Replacements in a nanobody against a ParB-like partition protein

The target is a ParB-like partition protein from Streptococcus, possibly a single domain of it: MQTAPTPKEPEKPKDAPRRGKEQIVYIKLNELHAFKNHPFEVRDDEEMRAMVSSVKDKGVTQPAIVRPREDGGYEIVSGHRRQKASELAGYADMPCIVRNLTDDEAITQMVEDNLNQREEILPSERAKALKMQLEAIKHQGSRTSGQIDPKDAGKRSNEIVAERNKMAVKQVQRYIRLNELVPT

The starting nanobody, numbered sequentially along its chain, is: QVQLQESGGGLVQAGGSLRLSCTASGRTDSISFIGWFRQAPGKDREFVAAIWWSNGNTDNAGSVKGRFTISRDNAKNTVYLQMNSLKPEDTAVYYCAALEVGYMYREENYDYWGQGTQVTVSS

Predicted complex (target, then binder):
């Protein structure tokens, strides 16, 4: 059980060049909600069973990334499998880091974290995730240039997605085209 | 501030069945798990079974798996432990407990406890 006192660091001076690291907070699992339209299935596979075993042994060691919801509670940006594994392992809560992310930032981080961390991603999951990432990047570019990573300036959205995912642009386009096949 | 009241204990012959009940009252909206623990004479208290308050999922200790079933009646805020194929080694005081946060298998995470009910299984 986490200690009762809130482990908040003291507020730093306004002119300090650095702040302390983001605080880990324990959030009840029933206050955590799946990311809207989350493209990655949380499967009961060998990877999930190994994660459940590890969580039973050690608890969750890498905090989930979550953001506040307008309707209360938190939306998971990164850590859907950890949340499920914590539930299956018998925990009522788990360690989280709360970040104030815009919708586009949350989509981008969610996609990048899952594509970098998971060993088994279905082609349909990858296709949906890359499309979500592309749409988020397009939306950022059409609103203001201030939210675009400076190294991405002057690049087309599909080139940005390709670079971040270490794929050829043609491969990105091929995956996105998979979303256009009739779903049923 | 949750109160728990067990019932259903007693004497039963080996191979028999018994159903324990645990009724929760007070601020039950804060509960994450209801669990059953047991303590045999001269032994440490051990986890028996638990139920997720929000979704009704359950888990049992390996020693009772397949013989004991935990369930919940949402309308009555009552949790049941159905104990089948009872053995003399199941003889113990059975405690109902409620957990708000933490790991369901660790008894120190349970904030509220019933008084216990004796189950005696004769050979």
């Amino acid at each position: 059980m986490q200690t009762a006192p809130t482990p908040k660091e003291p507020e730093k001076p306004k002119d300090a060049p650095r702040r302390g690291k983001e605080q880990i907070v324990y959030i009840k699992l029933n206050e955590l909600h799946a990311f809207k339209n989350h493209p990655f299935e949380v499967r009961d596979d060998e990877e999930m069973r190994a994660m459940v075993s590890s969580v039973k042994d050690k608890g969750v060691t890498q905090p989930a990334i979550v953001r506040p919801r307008e309707d209360g509670g938190y939306e998971i940006v990164s850590g859907h499998r950890r949340q499920k594994a914590s539930e299956l392992a018998g925990y009522a809560d788990m360690p989280c880091i709360v970040r104030n992310l815009t919708d586009d930032e949350a989509i981008t981080q969610m996609v990048e974290d899952n594509l970098n961390q998971r060993e088994e991603i279905l082609p349909s999951e990858r296709a949906k995730a890359l499309k979500m990432q592309l749409e988020a990047i397009k939306h950022q570019g059409s609103r203001t240039s201030g939210q675009i990573d400076p190294k991405d300036a002057g690049k087309r959205s599909n080139e940005i997605v390709a670079e971040r995912n270490k794929m050829a642009v043609k491969q990105v386009q091929r995956y996105i085209r998979l979303n256009e096949l009739v779903p049923t | 501030q949750v109160q728990l009241q067990e019932s259903g204990g007693g004497l039963v012959q080996a191979g028999g069945s018994l159903r324990l009940s645990c009724t929760a009252s007070g601020r039950t909206d804060s509960i994450s798990f209801i669990g059953w623990f047991r303590q045999a004479p001269g032994k440490d208290r051990e986890f028996v079974a638990a139920i997720w308050w929000s979704n009704g999922n359950t888990d049992n200790a390996g020693s009772v798996k397949g013989r004991f079933t935990i369930s919940r009646d949402n309308a009555k805020n009552t949790v049941y432990l159905q104990m089948n194929s009872l053995k003399p080694e199941d003889t113990a005081v059975y405690y109902c407990a409620a957990l708000e946060v933490g790991y369901m298998y660790r008894e120190e995470n349970y904030d509220y406890w019933g008084q216990g009910t004796q189950v005696t299984v004769s050979s």

All structures and binding effects described here are computed, and none has been measured.

After N55→D + L99→D, is the binder predicted to attach better than the template, the best design so far? No, it attaches less well, so the starting design stays. Binder N55, in CDR2, hydrogen-bonds to target E87, and L99, in CDR3, grazes target A92. The mutant cannot be placed reliably. Aspartate lacks asparagine's hydrogen-bond donor and would put a negative charge beside E87, a plausible cause, though the other replacement may contribute.

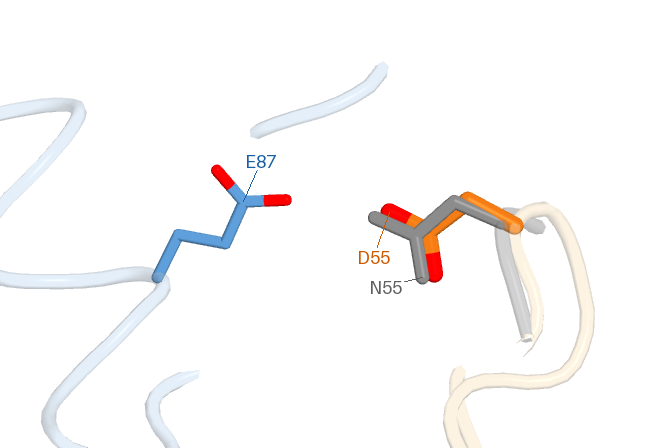
N55→D is laid onto the earlier pose near target E87, with the old side chain gray, the new one orange and target residues blue. Dashes in these pictures mark polar contacts in a single prediction; the text follows the consensus of the predictions, so the two can differ.

Is the predicted effect of E100→R + V101→G on affinity positive, negative or null? Negative, and both are dropped. In the template's CDR3, E100 brushes target K28 and A92, while V101 rests against K28. The mutant's position is uncertain. Arginine could repel the lysine, and glycine removes the side chain that leaned on it.

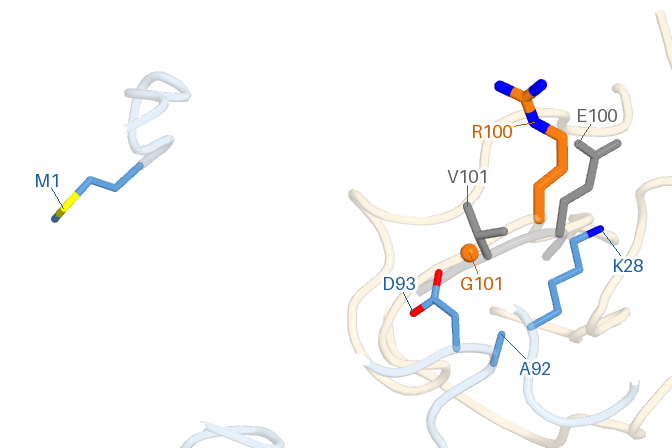
V101→G and E100→R are shown with target K28, A92 and D93.

Does the S32→W + Y103→F mutant enhance predicted binding? No, it reduces binding and is set aside. Binder S32, in CDR1, lies lightly against target K28 and A92, and Y103, in CDR3, packs against target G90 and Y91. No dependable binding geometry emerges. Phenylalanine keeps the ring and loses only the hydroxyl, so the bulky tryptophan is a natural suspect, but their effects cannot be separated.

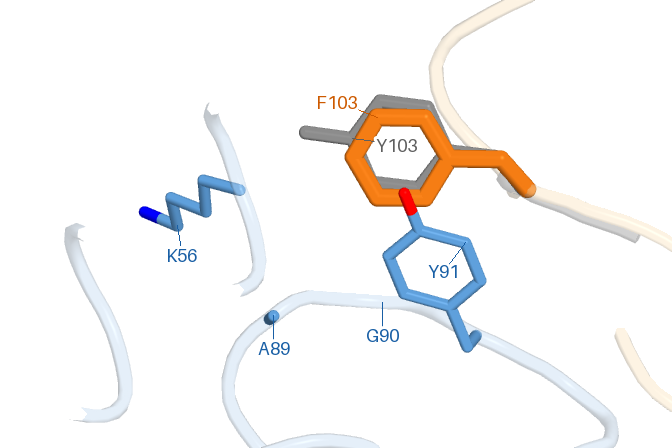
Y103→F is laid onto the earlier pose near target K56, A89, G90 and Y91.

What is the computed verdict on G102→L + Y103→K? Detrimental, so the template is unchanged. Binder G102, in CDR3, forms a backbone-to-backbone hydrogen bond with target A92, and Y103 covers the adjoining G90 and Y91. The mutant finds no convincing fit. A leucine side chain may obstruct the close approach of the backbones, while lysine trades a flat packing surface for a flexible, charged one.

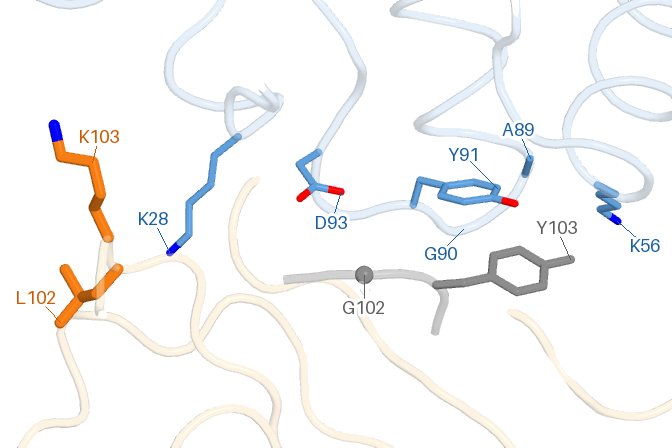
Y103→K and G102→L are laid onto the earlier pose near target K28, G90, Y91 and D93.

Is attachment expected to improve after W52→H + Y105→P? No, it worsens, and neither is kept. Binder W52, in CDR2, hydrogen-bonds to the backbone of target E87, a helix residue, and packs against E87 and G90. Y105, in CDR3, only skims target K56 and A89. The mutant's placement is unresolved. Histidine may be too short to reach the same backbone, and proline could distort CDR3.

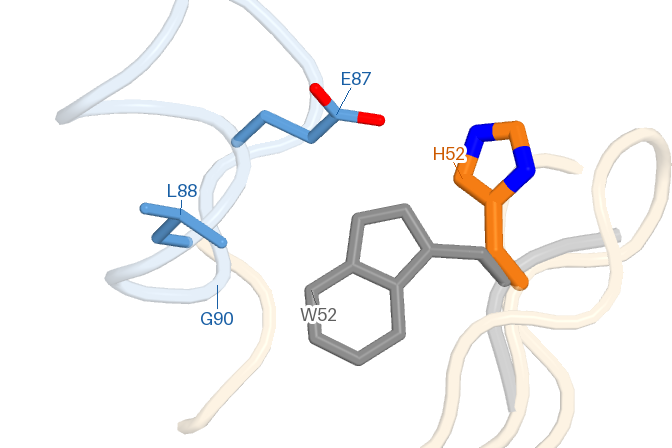
W52→H is laid onto the earlier pose near target E87, L88 and G90.

Is the modelled effect of G102→F + N109→A positive, negative or null? Negative, so the template stands. Binder N109, in CDR3, has no lasting contact with the target, whereas G102 bonds to the backbone of target A92. The mutant has no trustworthy pose. As with leucine, a large side chain at 102 probably crowds that pairing, although N109→A could affect the loop indirectly.

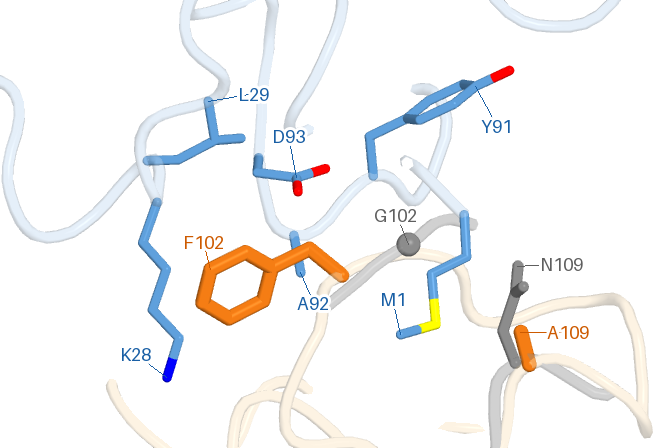
G102→F and N109→A are shown on the earlier pose, with target K28, Y91, A92 and D93.

Does S32→Q + V101→H enhance computed binding? No, it reduces binding, and the mutant is discarded. Binder S32 and V101 both sit by target K28, a strand residue, the serine marginally and the valine more closely. Where the mutant would bind is unclear. Both replacements add bulk, which may be more than this edge of the site accommodates.

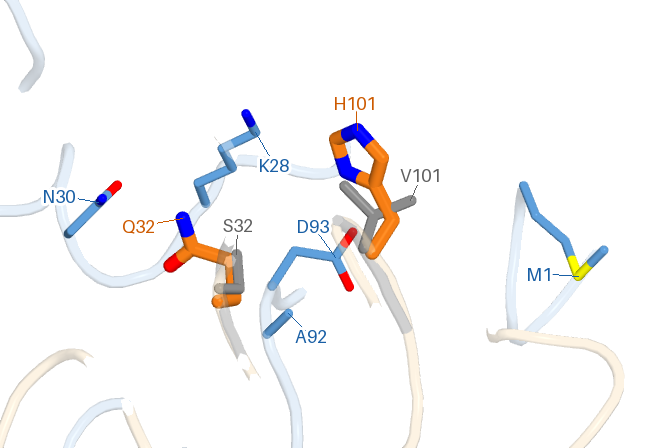
V101→H and S32→Q are shown with target K28, N30, A92 and D93.

What is the predicted verdict on W52→R + Y105→K? Beneficial, and this mutant becomes the template. Like the tryptophan, binder R52 packs against target E87 and hydrogen-bonds to its backbone. It gives up packing against G90 but adds a hydrogen bond to the backbone of target Y91. K105 makes no persistent contact, where tyrosine skimmed target K56 and A89. The pose shifts, and binder F33 loses its packing against Y91. Arginine's reach and multiple donors suit exposed backbone carbonyls, and its charge complements E87. That likely explains the gain, but R52 is not tested alone.

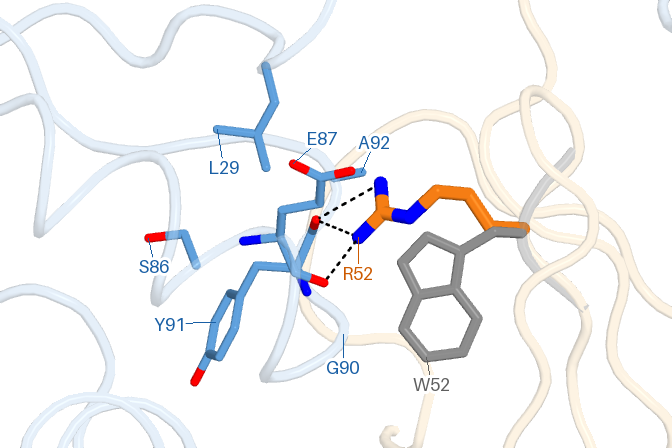
W52→R is shown with the old binder laid onto the new pose, near target E87, G90, Y91 and A92.

After S54→G + E100→A, is the binder predicted to attach better? No, it attaches far less well, and the template keeps both residues. Binder S54, in CDR2, has no stable target contact, and E100 only brushes target K28 and A92. The mutant cannot be positioned with confidence. Such light contacts do not explain so large a loss. Altered loop shape or the loss of a negative charge near K28 are possibilities.

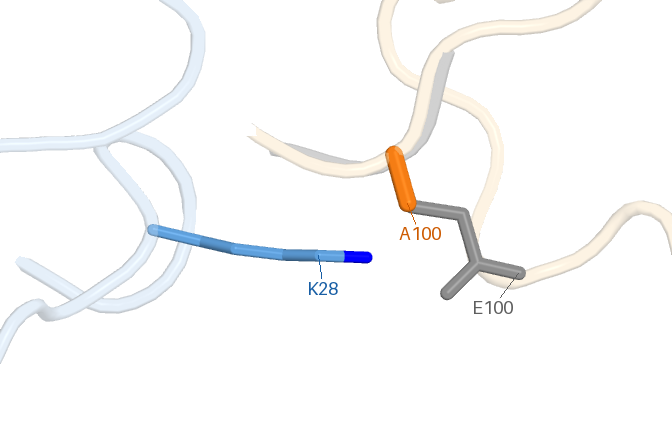
E100→A is laid onto the earlier pose near target K28.

Is the expected effect of S32→D + R52→Y on affinity positive, negative or null? Strongly negative, so neither is adopted. Binder R52 bridges the backbones of target E87 and Y91, and S32 lies just by K28 and A92. No clear pose is found. Tyrosine's single hydroxyl is unlikely to reproduce the bridge, and aspartate may fit poorly beside A92 despite the nearby lysine.

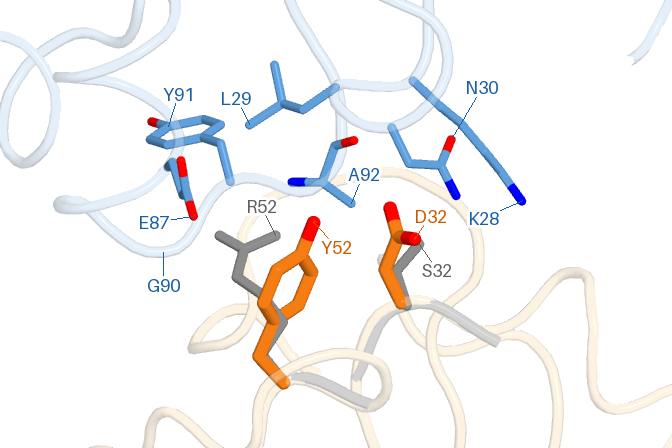
R52→Y and S32→D are laid onto the earlier pose near target K28, E87, Y91 and A92.

Does the V101→S + D111→G mutant enhance modelled binding? Yes, it enhances binding and takes over as the template, retaining R52 and K105. Binder V101 packs against target K28 and D93 in the previous template, whereas S101 only grazes K28, A92 and D93. Position 111, in CDR3, has no regular target contact either way. Meanwhile, binder F33 regains its packing against target Y91. A small polar residue may sit more easily between the charged K28 and D93, or glycine may let CDR3 settle differently. Neither can be credited alone.

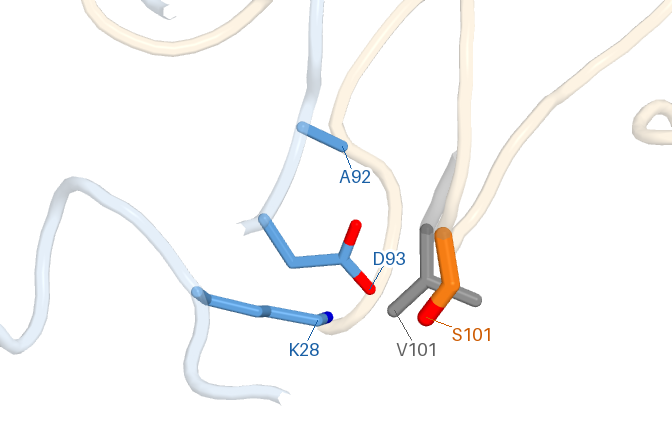
V101→S is shown with target K28, A92 and D93.

What is the computed verdict on S30→Q + S101→R? Highly detrimental, and the template stays. Binder S30, in CDR1, hydrogen-bonds through its backbone to target K28, and S101 lightly touches the same lysine. The mutant's binding mode is uncertain. Glutamine could in principle keep a backbone bond, so suspicion leans toward arginine, which brings bulk and like charge next to K28.

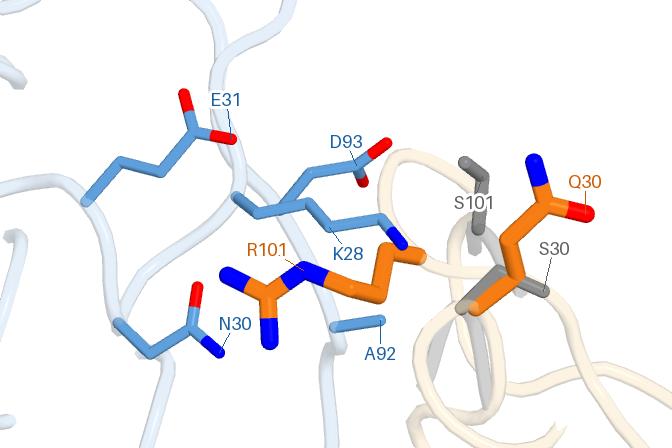
S101→R and S30→Q are laid onto the earlier pose near target K28, N30, A92 and D93.

Is the binder expected to attach better after L99→E + G102→H? No, far less well, so both are rejected. In this template, binder G102 uses its backbone to hydrogen-bond to both target A92 and D93, while L99 just reaches A92. The mutant lacks a reliable pose. Histidine, like leucine and phenylalanine, probably needs room that position 102 does not have. An acidic residue at 99 again accompanies a loss, though again with another replacement.

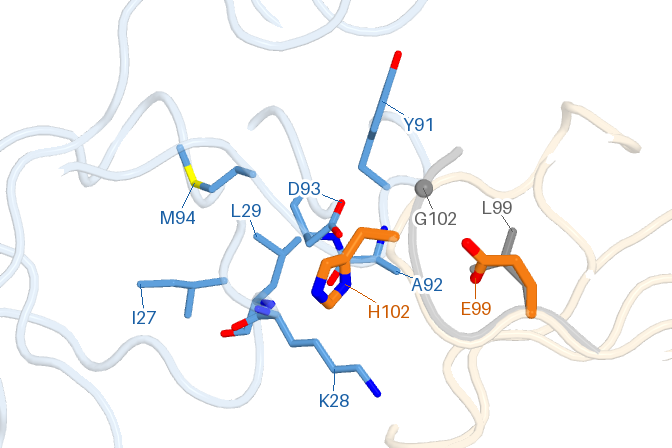
G102→H and L99→E are laid onto the earlier pose near target K28, Y91, A92 and D93.

Is the predicted effect of F33→L + Y103→W positive, negative or null? Strongly negative, leaving the template as it is. Binder F33, in CDR1, lies against target G90, Y91 and A92, and Y103 also covers G90 and Y91. No well-supported arrangement results. Flat rings suit the exposed backbone around a glycine, so shrinking one to leucine and enlarging the other may spoil the fit.

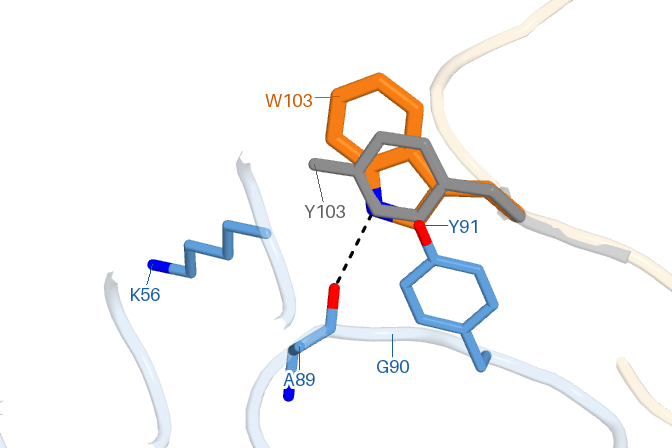
Y103→W is shown with target K56, A89, G90 and Y91.

Does R52→Y + S101→K enhance predicted binding? No, it greatly reduces binding and is not carried forward. The mutant, which cannot be placed securely, gives up the arginine that bonds to the backbones of target E87 and Y91. It also puts a long positive side chain near target K28. Tyrosine at 52 accompanies a large loss with two different partners, which suggests that arginine matters, though the lysine is suspect too.

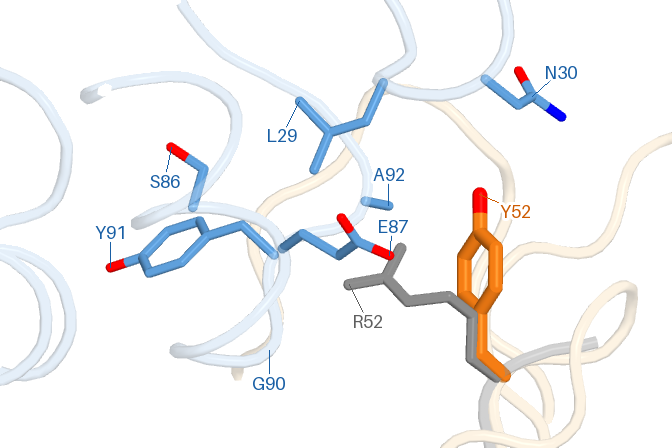
R52→Y is laid onto the earlier pose near target S86, E87, G90 and Y91.

What is the modelled verdict on S30→A + F33→L? Very detrimental, so the template holds. Binder S30 bonds to target K28 through its backbone, which alanine retains, while F33 spans target G90 to A92. The mutant's pose is doubtful. F33→L recurs here in a large loss, suggesting that leucine cannot match the ring's broad contact, although the serine hydroxyl may help shape CDR1.

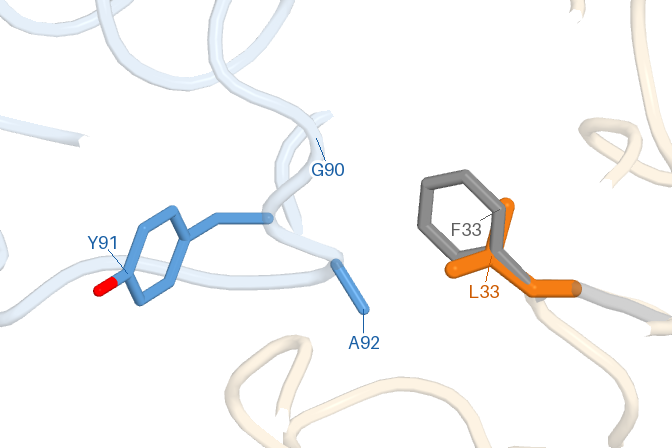
F33→L is laid onto the earlier pose near target G90, Y91 and A92.

After S101→T + M104→R, is the binder predicted to attach better? No, much less well, and neither is retained. Binder M104, in CDR3, packs against target G90 and pairs with it backbone to backbone, while S101 makes only glancing contacts. No credible pose is obtained. Threonine is close in size to the valine tolerated earlier, so a charged arginine displacing methionine's nonpolar packing seems the likelier cause.

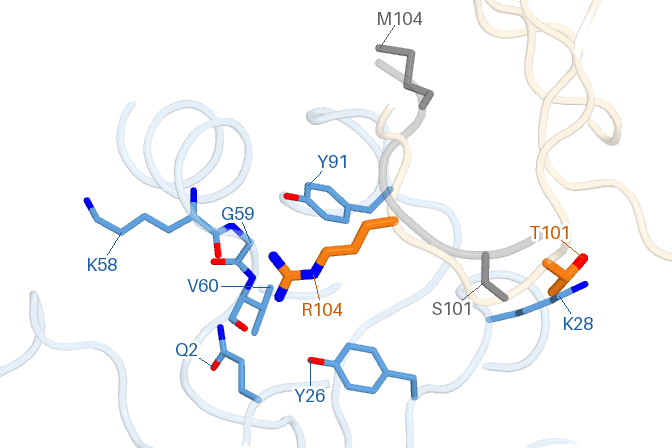
M104→R and S101→T are laid onto the earlier pose near target K28, K58, V60 and Y91.

The best design overall carries W52→R + V101→S + Y105→K + D111→G. It is predicted to bind far better than the start, with moderate confidence in its interface. Its sequence is: QVQLQESGGGLVQAGGSLRLSCTASGRTDSISFIGWFRQAPGKDREFVAAIRWSNGNTDNAGSVKGRFTISRDNAKNTVYLQMNSLKPEDTAVYYCAALESGYMKREENYGYWGQGTQVTVSS

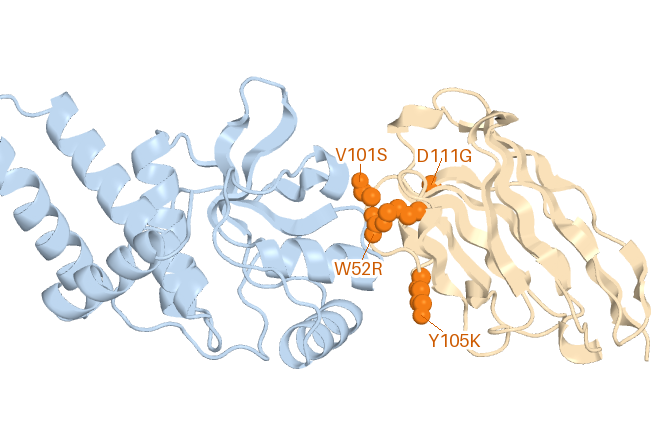
The final complex shows the target in pale blue, the binder in pale orange and side chains that differ from the start as orange spheres.

The predictions favor a binder that grips the target's G90–Y91–A92 loop, largely through its backbone. Binder G102 bonds to target A92 and D93 and appears to need glycine's small size, while M104 bonds to and packs against G90. The aromatic F33 and Y103 cover the loop, and a small S32 fits against A92.

At the helix side, the predictions favor arginine at binder position 52, reaching the backbones of target E87 and Y91, and a neutral donor such as N55 for E87. At the strand side, they favor keeping binder S30's backbone bond to target K28, with a small polar serine at 101.

They disfavor bulk at binder positions 32, 101 and 102, added positive charge at 100, 101 or 104, acids at 55 or 99, tyrosine or histidine at 52, and changes to the rings at 33 and 103. Because every mutant pairs two replacements, each of these preferences remains an inference.